# Side-chain edits in a minibinder designed against the endonuclease VapC

Target, the tRNA(fMet)-specific endonuclease VapC from Caulobacteraceae: MLDTNVAIHLRDGDAVIDARVDALSPPLLLSIVSRVELEADLGRLDASAGDRRARLNALLDAVPVLPFGSAEAQTYRAIIETCGFSRRKVLDRMIAAQAITAGATLVTRNGDDFRDIPGLKLLEW

Starting minibinder, 82 residues: SARAAFERFAERVLAHVREGRVSAREAERAVRALERQARSRRSRGFVDVELGGKSFALMVFGMSREALRELKEELIRRLRAL

Here is the predicted structure of the unmutated complex.
Amino acid sequence: MLDTNVAIHLRDGDAVIDARVDALSPPLLLSIVSRVELEADLGRLDASAGDRRARLNALLDAVPVLPFGSAEAQTYRAIIETCGFSRRKVLDRMIAAQAITAGATLVTRNGDDFRDIPGLKLLEW
Amino acid sequence: SARAAFERFAERVLAHVREGRVSAREAERAVRALERQARSRRSRGFVDVELGGKSFALMVFGMSREALRELKEELIRRLRAL
């Protein structure tokens, strides 16, 4: 499962991220939280907006998007019970809850945001 | 799946031609170039296509050359049938 930062760089064609993703074993997974952030980013008006839209469409066609439902909400509560509430970390911890619930490894470049979460399988780049 | 992802890409291209934004011939030329584009870069998850001023992309991670070739030829047949 890709975190939002990795998904952004993959969409944007970062050569290091492309090579690292290509080396992963399928399946790739994306969070609904990351999709919301990628959709919001399409609102920026610049010369690349059309290309970002085309790349997002291609990503969503190829990579399953995990929902956030009652099971993930219960996992999120367990994270908060252990780690304590942080408003700044709500989105990252929702993503972590999805990874734990799905039994997926979370891929991130920001391991400091996730190392304290018990039961999370983490691949740091 | 790779087939499902390609089908969604194909539907977008076909719709763009049906809308009159680009000729079927121009779309066919771009589609024929997909395999060459997939090979011309060392590490690349996407093939990008511009048709009639609109951008299209296909994610090719985990797609074999043979699968891409087969799906490409199917799309070319559909373009020729318009």

The site was largely helical. Target Ala58, Leu59, Ala62 and Val63 formed a nonpolar patch, with charged Asp51, Arg55 and Asp61 nearby, while target Leu10, Asp18, Val21 and Asp22 formed an adjoining surface. The binder met the site with its first helix, two strands and neighbouring loops.

All structures and outcomes were computed, and none was confirmed by experiment. Each design was made by editing the binder that ranked highest at that point, the running best.

## 1. Ser43→Lys

Binder Ser43, in a loop, only grazed target Asp18. When introduced into this binder, Ser43→Lys had essentially no effect on predicted binding and was not kept. The lysine brushed target Asp18 and Ala19, and the backbone of binder Gly45 gained a hydrogen bond to Asp18. The added charge formed no salt bridge and was probably too peripheral to matter.

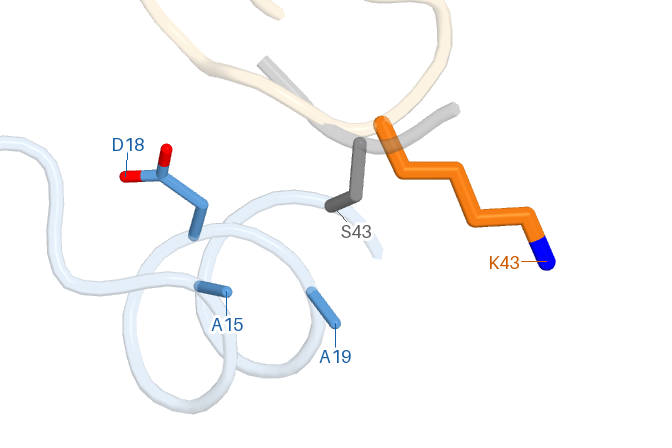
Ser43→Lys, with the old side chain in gray, the new one in orange, and target Ala15, Asp18 and Ala19 in blue. Dashes in these pictures mark polar contacts in a single prediction; the text goes by what most predictions agree on, which may be fewer bonds.

## 2. Ser43→Tyr and Met59→Glu

Binder Ser43 lay at the edge of the site by target Asp18, whereas Met59, on the binder's second strand, rested against target Ala58, Leu59, Ala62 and Val63. Scored against the running best, the variant was predicted to bind far worse. It could not be placed reliably on the target. A carboxylate facing the nonpolar patch was a plausible cause, although this design did not separate the edits.

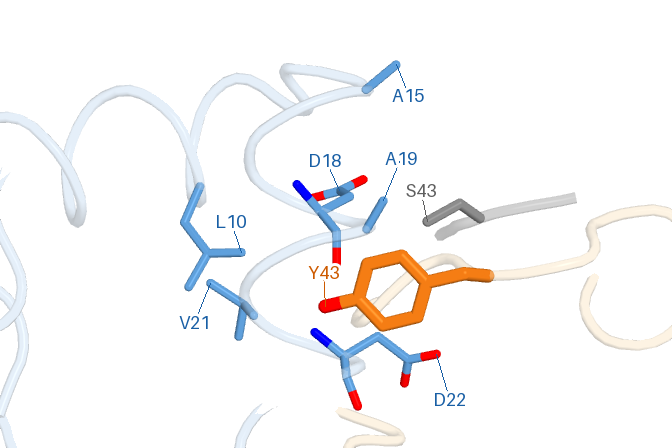
Ser43→Tyr, laid onto the earlier design's pose, with target residues including Asp18, Ala19 and Asp22.

## 3. Phe46→Tyr and Phe61→Tyr

Phe46, on the binder's first strand, contacted target Leu10, Arg55 and Ala58, and binder loop residue Phe61 covered target Leu10, Asp18, Val21 and Asp22. Together, the edits appeared to impair modelled binding severely. Tyr46 exchanged target Leu10 for Arg11. Tyr61 hydrogen-bonded to the backbone of target Val21 and Leu24 and lay against Val21, Asp22 and Leu28. The new bonds may not have repaid the cost of withdrawing hydroxyl groups from water.

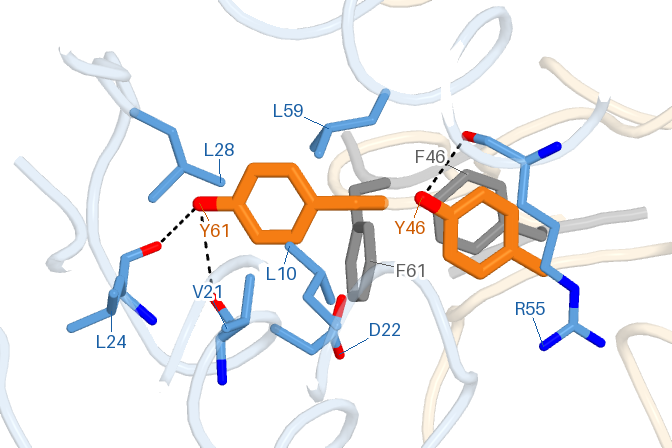
Phe46→Tyr and Phe61→Tyr, with target residues including Leu10, Val21, Leu24 and Arg55.

## 4. Met59→Glu

Binder Met59, which spanned target Ala58, Leu59, Ala62 and Val63, was now edited alone. The prediction was a far poorer binder than the running best. No dependable binding mode emerged, so this edit sufficed for a loss like that in design 2. Flexible, nonpolar methionine probably suited a patch that offered glutamate no compensation for burying its charge.

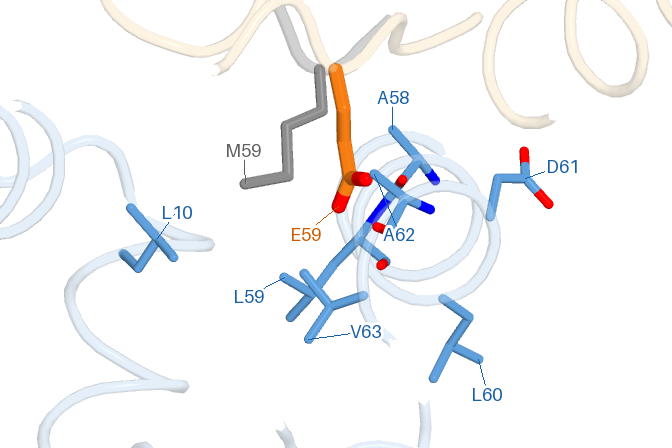
Met59→Glu, laid onto the earlier design's pose, with target Leu10 and Ala58 through Val63.

## 5. Phe61→Ile

The ring of binder Phe61 lay across target Leu10, Asp18, Val21 and Asp22. When introduced, Phe61→Ile improved predicted binding, and this design became the running best. Isoleucine retained only the Val21 and Asp22 contacts, but binder Phe46 now reached target Arg11, and the backbone of binder Gly45 hydrogen-bonded to target Asp18. A smaller nonpolar side chain may have let the neighbouring segments settle more comfortably. The Gly45 bond was unlikely to be the whole explanation, having appeared without benefit in design 1.

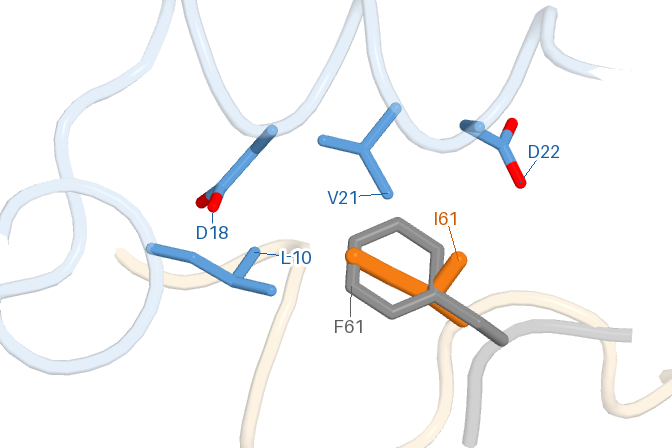
Phe61→Ile, with target Leu10, Asp18, Val21 and Asp22.

## 6. Ala5→Arg and Phe46→Val

Ala5, on the binder's first helix, sat against target Asp61 and Ala62, while binder Phe46 touched target Leu10, Arg11, Arg55 and Ala58. The variant's computed binding was judged far worse than that of the running best. Arg5 kept only Ala62, and Val46 only Arg55. Binder Met59 and Ile61 both picked up target Leu10, and Met59 lost target Val63. Valine was probably too short to replace the ring, though the bulky arginine may also have contributed.

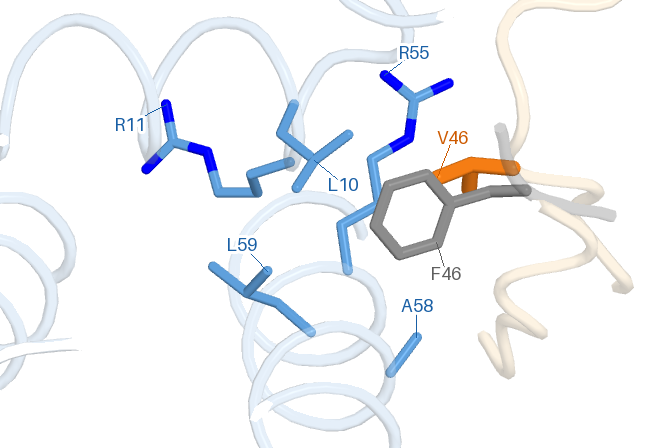
Phe46→Val, with target Leu10, Arg11, Arg55, Ala58 and Leu59.

## 7. Asp48→Val

Asp48, on the binder's first strand, formed a salt bridge with target Arg55. Asp48→Val appeared to impair predicted binding. Valine made only glancing contact with target Asp51 and Arg55. Although valine generally suits strands, it could not pair with the arginine's charge, which likely explained the loss.

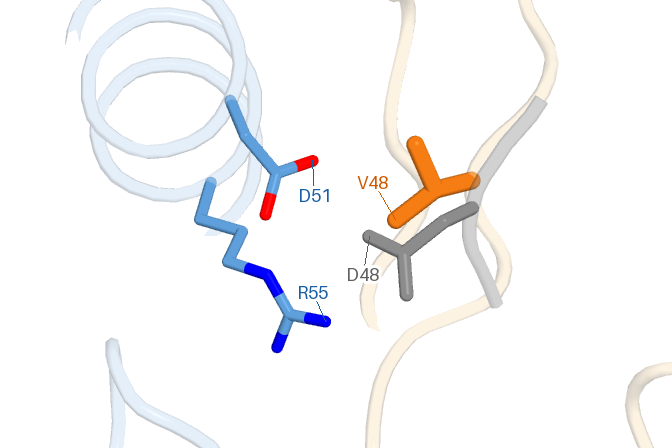
Asp48→Val, with target Asp51 and Arg55.

## 8. Ser43→Tyr and Phe46→Gln

Binder Ser43 had no consistent partner in the running best, whereas Phe46 engaged target Leu10, Arg11, Arg55 and Ala58. With both edits, the design was expected to bind far more poorly. Its position on the target was too uncertain for contacts to be assigned. Replacing a broad nonpolar ring with a polar amide was a likely cause, but the tyrosine's share was unknown.

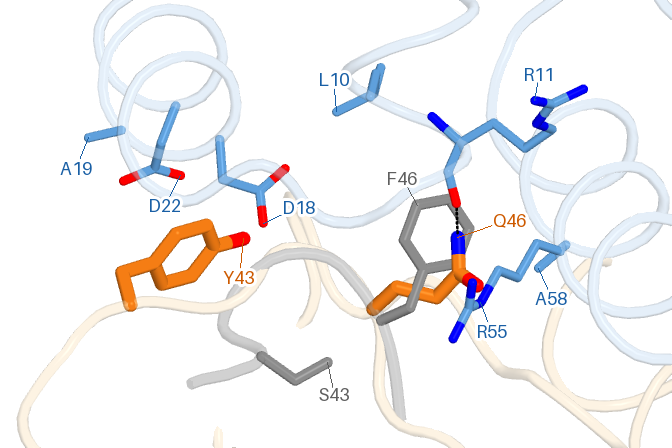
Ser43→Tyr and Phe46→Gln, with target residues including Leu10, Arg11, Asp18 and Arg55.

## 9. Ser55→Pro and Met59→Pro

On the binder's second strand, Ser55 hydrogen-bonded to target Asp51 and Met59 covered the nonpolar patch. When introduced together, the prolines greatly impaired predicted binding. No well-defined complex was obtained. Proline lacks a backbone amide hydrogen and fits poorly within strands, so the edits may have distorted the strand as well as removing its side-chain contacts.

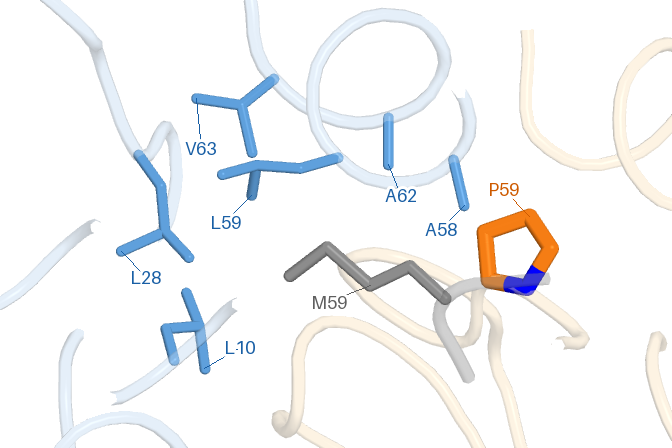
Met59→Pro, with target residues including Ala58, Leu59, Ala62 and Val63.

## 10. Arg8→Asn and Ala57→Leu

Arg8, on the binder's first helix, leaned on target Asp61, and Ala57, on its second strand, fitted against target Ala54 and Arg55. Against the running best, the variant's modelled binding was judged far worse. Its placement was again unreliable. Leucine may have been too large for the space alanine occupied, or asparagine too short to reach Asp61.

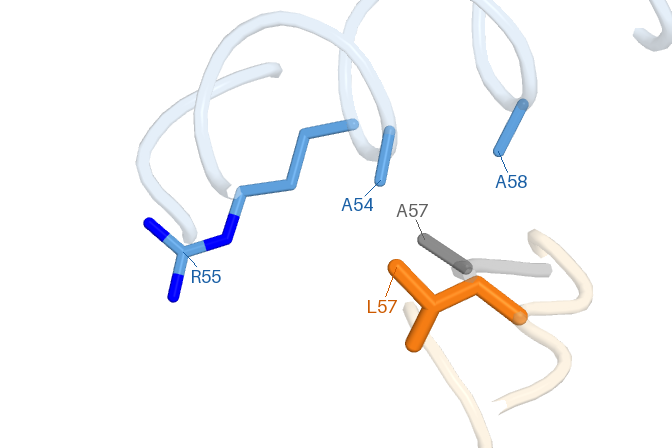
Ala57→Leu, with target Ala54, Arg55 and Ala58.

## 11. Ser55→Lys and Gly62→Lys

Binder Ser55 hydrogen-bonded to target Asp51, and binder Gly62, in a loop, scarcely reached target Asp22. The two edits appeared to improve computed binding and were carried forward with Ile61 as the running best. Lys55 formed a salt bridge with target Asp51 and lay along Gly50 and Asp51. Lys62 hydrogen-bonded through its backbone to target Asp22, bonded to the backbone of target Asp22 and Leu24, and rested against Asp22 and Leu28. Binder Ile61 also gained contact with target Asp18. Both lysines plausibly suited these acidic surroundings, but neither could be credited alone.

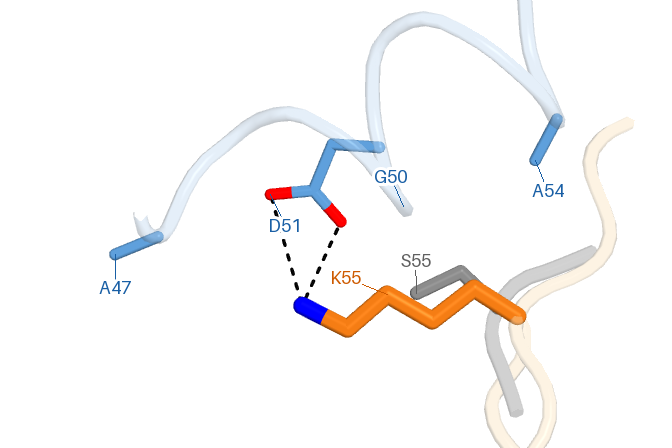
Ser55→Lys, with target Ala47, Gly50, Asp51 and Ala54.

## 12. Phe46→Glu and Met59→Val

Binder Phe46 now touched target Arg11, Arg55 and Ala58, and binder Met59 still covered the nonpolar patch. The edited design was predicted to be a much poorer binder than the running best. No trustworthy arrangement of the complex was found. Making one large hydrophobic side chain charged and shortening the other probably removed much of the packing around target Ala58.

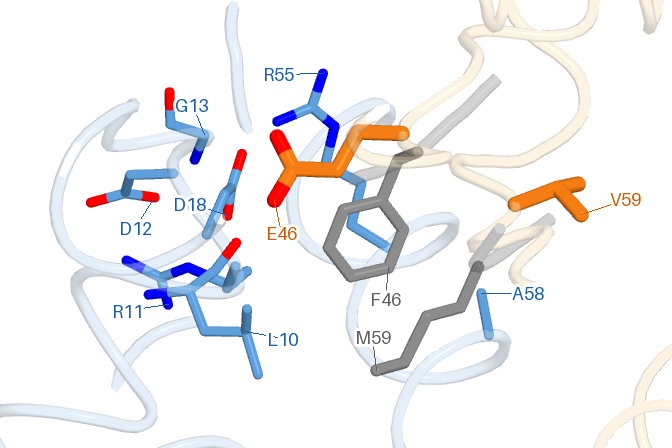
Phe46→Glu and Met59→Val, laid onto the earlier design's pose, with target residues including Leu10, Arg11, Arg55 and Ala58.

## 13. Phe9→Glu and Lys62→His

Phe9, on the binder's first helix, skimmed target Asp61, while binder Lys62 engaged target Asp22, Leu24 and Leu28. When introduced, these edits strongly impaired modelled binding. His62 kept the lysine's partners and added a hydrogen bond to the backbone of target Val21, but Glu9 brought a negative charge near target Asp61. Binder Met59 lost target Ala58, and binder Ile61 lost target Asp18. Repulsion or disturbed helix packing at Glu9 seemed the likelier cause, although the histidine could not be excluded.

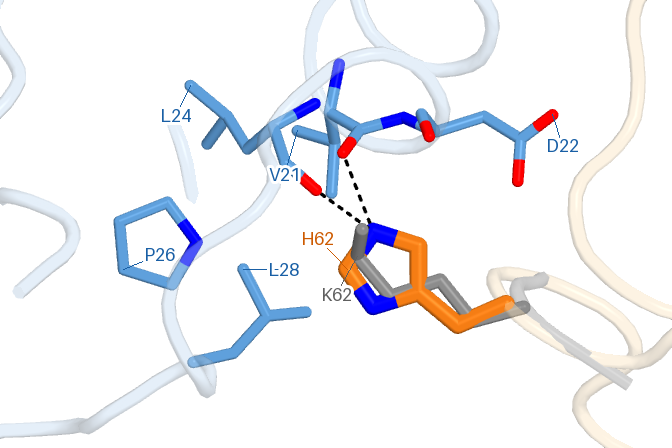
Lys62→His, with target Val21, Asp22, Leu24, Pro26 and Leu28.

## 14. Phe46→Tyr

Binder Phe46, in contact with target Arg11, Arg55 and Ala58, was edited alone. Compared with the running best, the variant's predicted binding was judged worse. Tyrosine kept those partners, added target Leu10 and Gly13, and hydrogen-bonded to the Leu10 backbone, while binder Met59 lost target Val63. The added contacts did not explain the decline. Accommodating the hydroxyl may have carried a desolvation cost or shifted the nearby packing.

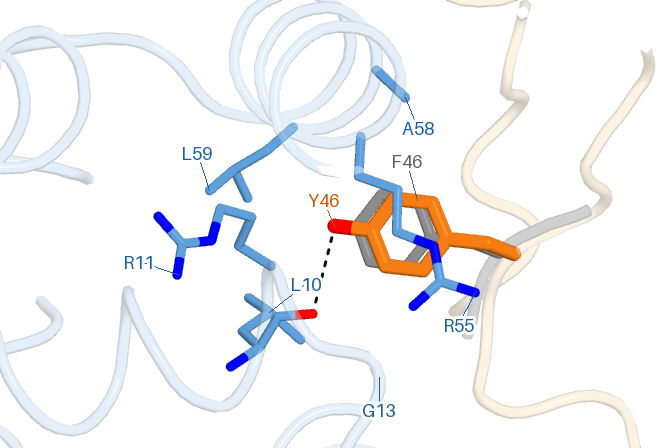
Phe46→Tyr, with target residues including Leu10, Arg11, Gly13 and Arg55.

## 15. Ala5→Leu

Binder Ala5 sat against target Asp61 and Ala62. With leucine there, the design was expected to bind less well than the running best. Leu5 reached no new partners, while binder Met59 lost target Ala58 and binder Lys62 lost target Leu28. Extra bulk on the helix may have nudged the binder out of position, a reading also compatible with the arginine in design 6.

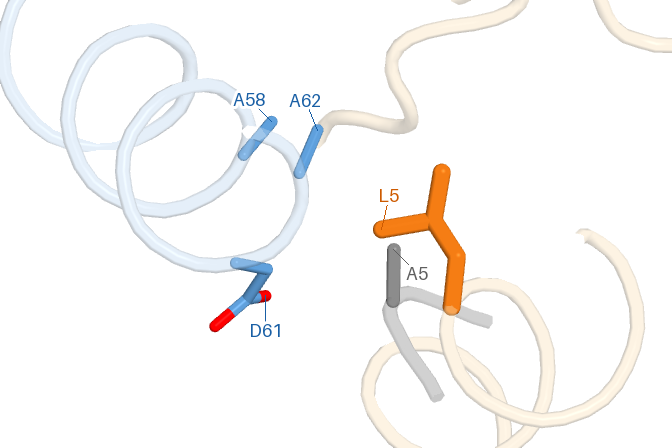
Ala5→Leu, with target Ala58, Asp61 and Ala62.

## 16. Arg12→His

Arg12, on the binder's first helix, lay against target Asn57 and formed a salt bridge with target Asp61. Arg12→His appeared to weaken computed binding. Histidine made only marginal contact with Asp61, and binder Met59 lost target Ala58. Being shorter and mostly uncharged at neutral pH, histidine probably lacked both the reach and the charge this position needed.

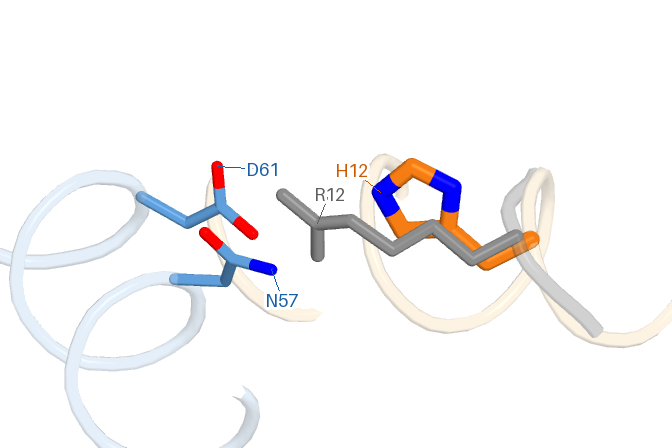
Arg12→His, with target Asn57 and Asp61.

## 17. Arg44→Trp and Asp48→Tyr

Binder loop residue Arg44 lightly touched target Gly13, Ala15 and Asp18, and binder Asp48 paired with target Arg55. The prediction for these edits was a far poorer binder than the running best. Trp44 lay on Gly13 and hydrogen-bonded through its backbone to Asp18, while Tyr48 contacted Arg55 without a salt bridge. Binder Lys55 lost target Gly50, and binder Ala57 lost target Arg55. The missing charge pair probably contributed, as in design 7, and either ring may have added crowding.

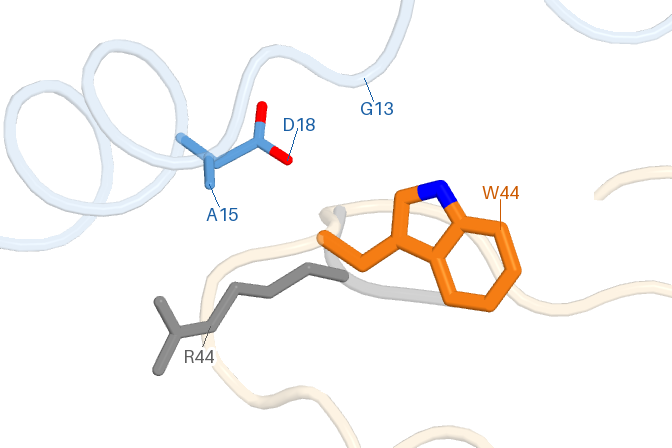
Arg44→Trp, with target Gly13, Ala15 and Asp18.

## The best design and what the predictions favored

Design 11, carrying Phe61→Ile, Ser55→Lys and Gly62→Lys, was the best overall and was predicted to bind far better than the starting minibinder.

Final sequence: SARAAFERFAERVLAHVREGRVSAREAERAVRALERQARSRRSRGFVDVELGGKKFALMVIKMSREALRELKEELIRRLRAL

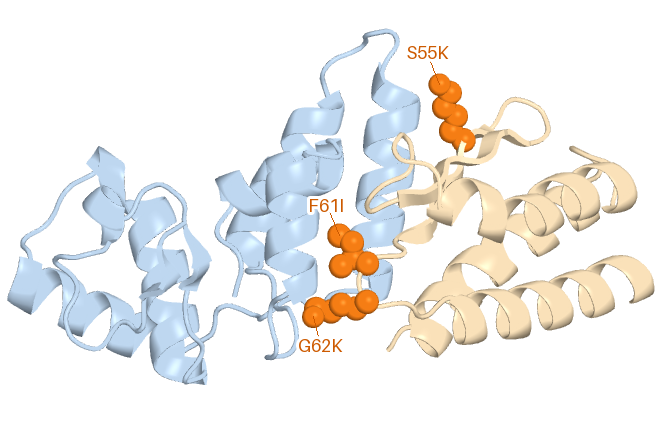
The final complex, with the target in pale blue, the binder in pale orange and the side chains that differ from the start as orange spheres.

The predictions favored a nonpolar centre, with binder Met59 on target Ala58, Leu59, Ala62 and Val63, and binder Phe46 against target Arg11, Arg55 and Ala58. At binder position 61, facing target Val21 and Asp22, the more compact isoleucine was preferred to phenylalanine. Small side chains were favored at binder position 5 and, less certainly, at 57.

Around this centre, they favored complementary charges, pairing binder Arg12 with target Asp61 and binder Asp48 with target Arg55. Lysines at binder positions 55 and 62, beside target Asp51 and Asp22, were favored as a pair.

The predictions argued against placing an acid on the nonpolar patch, breaking the salt bridges, or replacing binder Phe46, even with a tyrosine that made more contacts. On the weaker evidence of paired edits, they also disfavored prolines in the second strand and a negative charge beside target Asp61.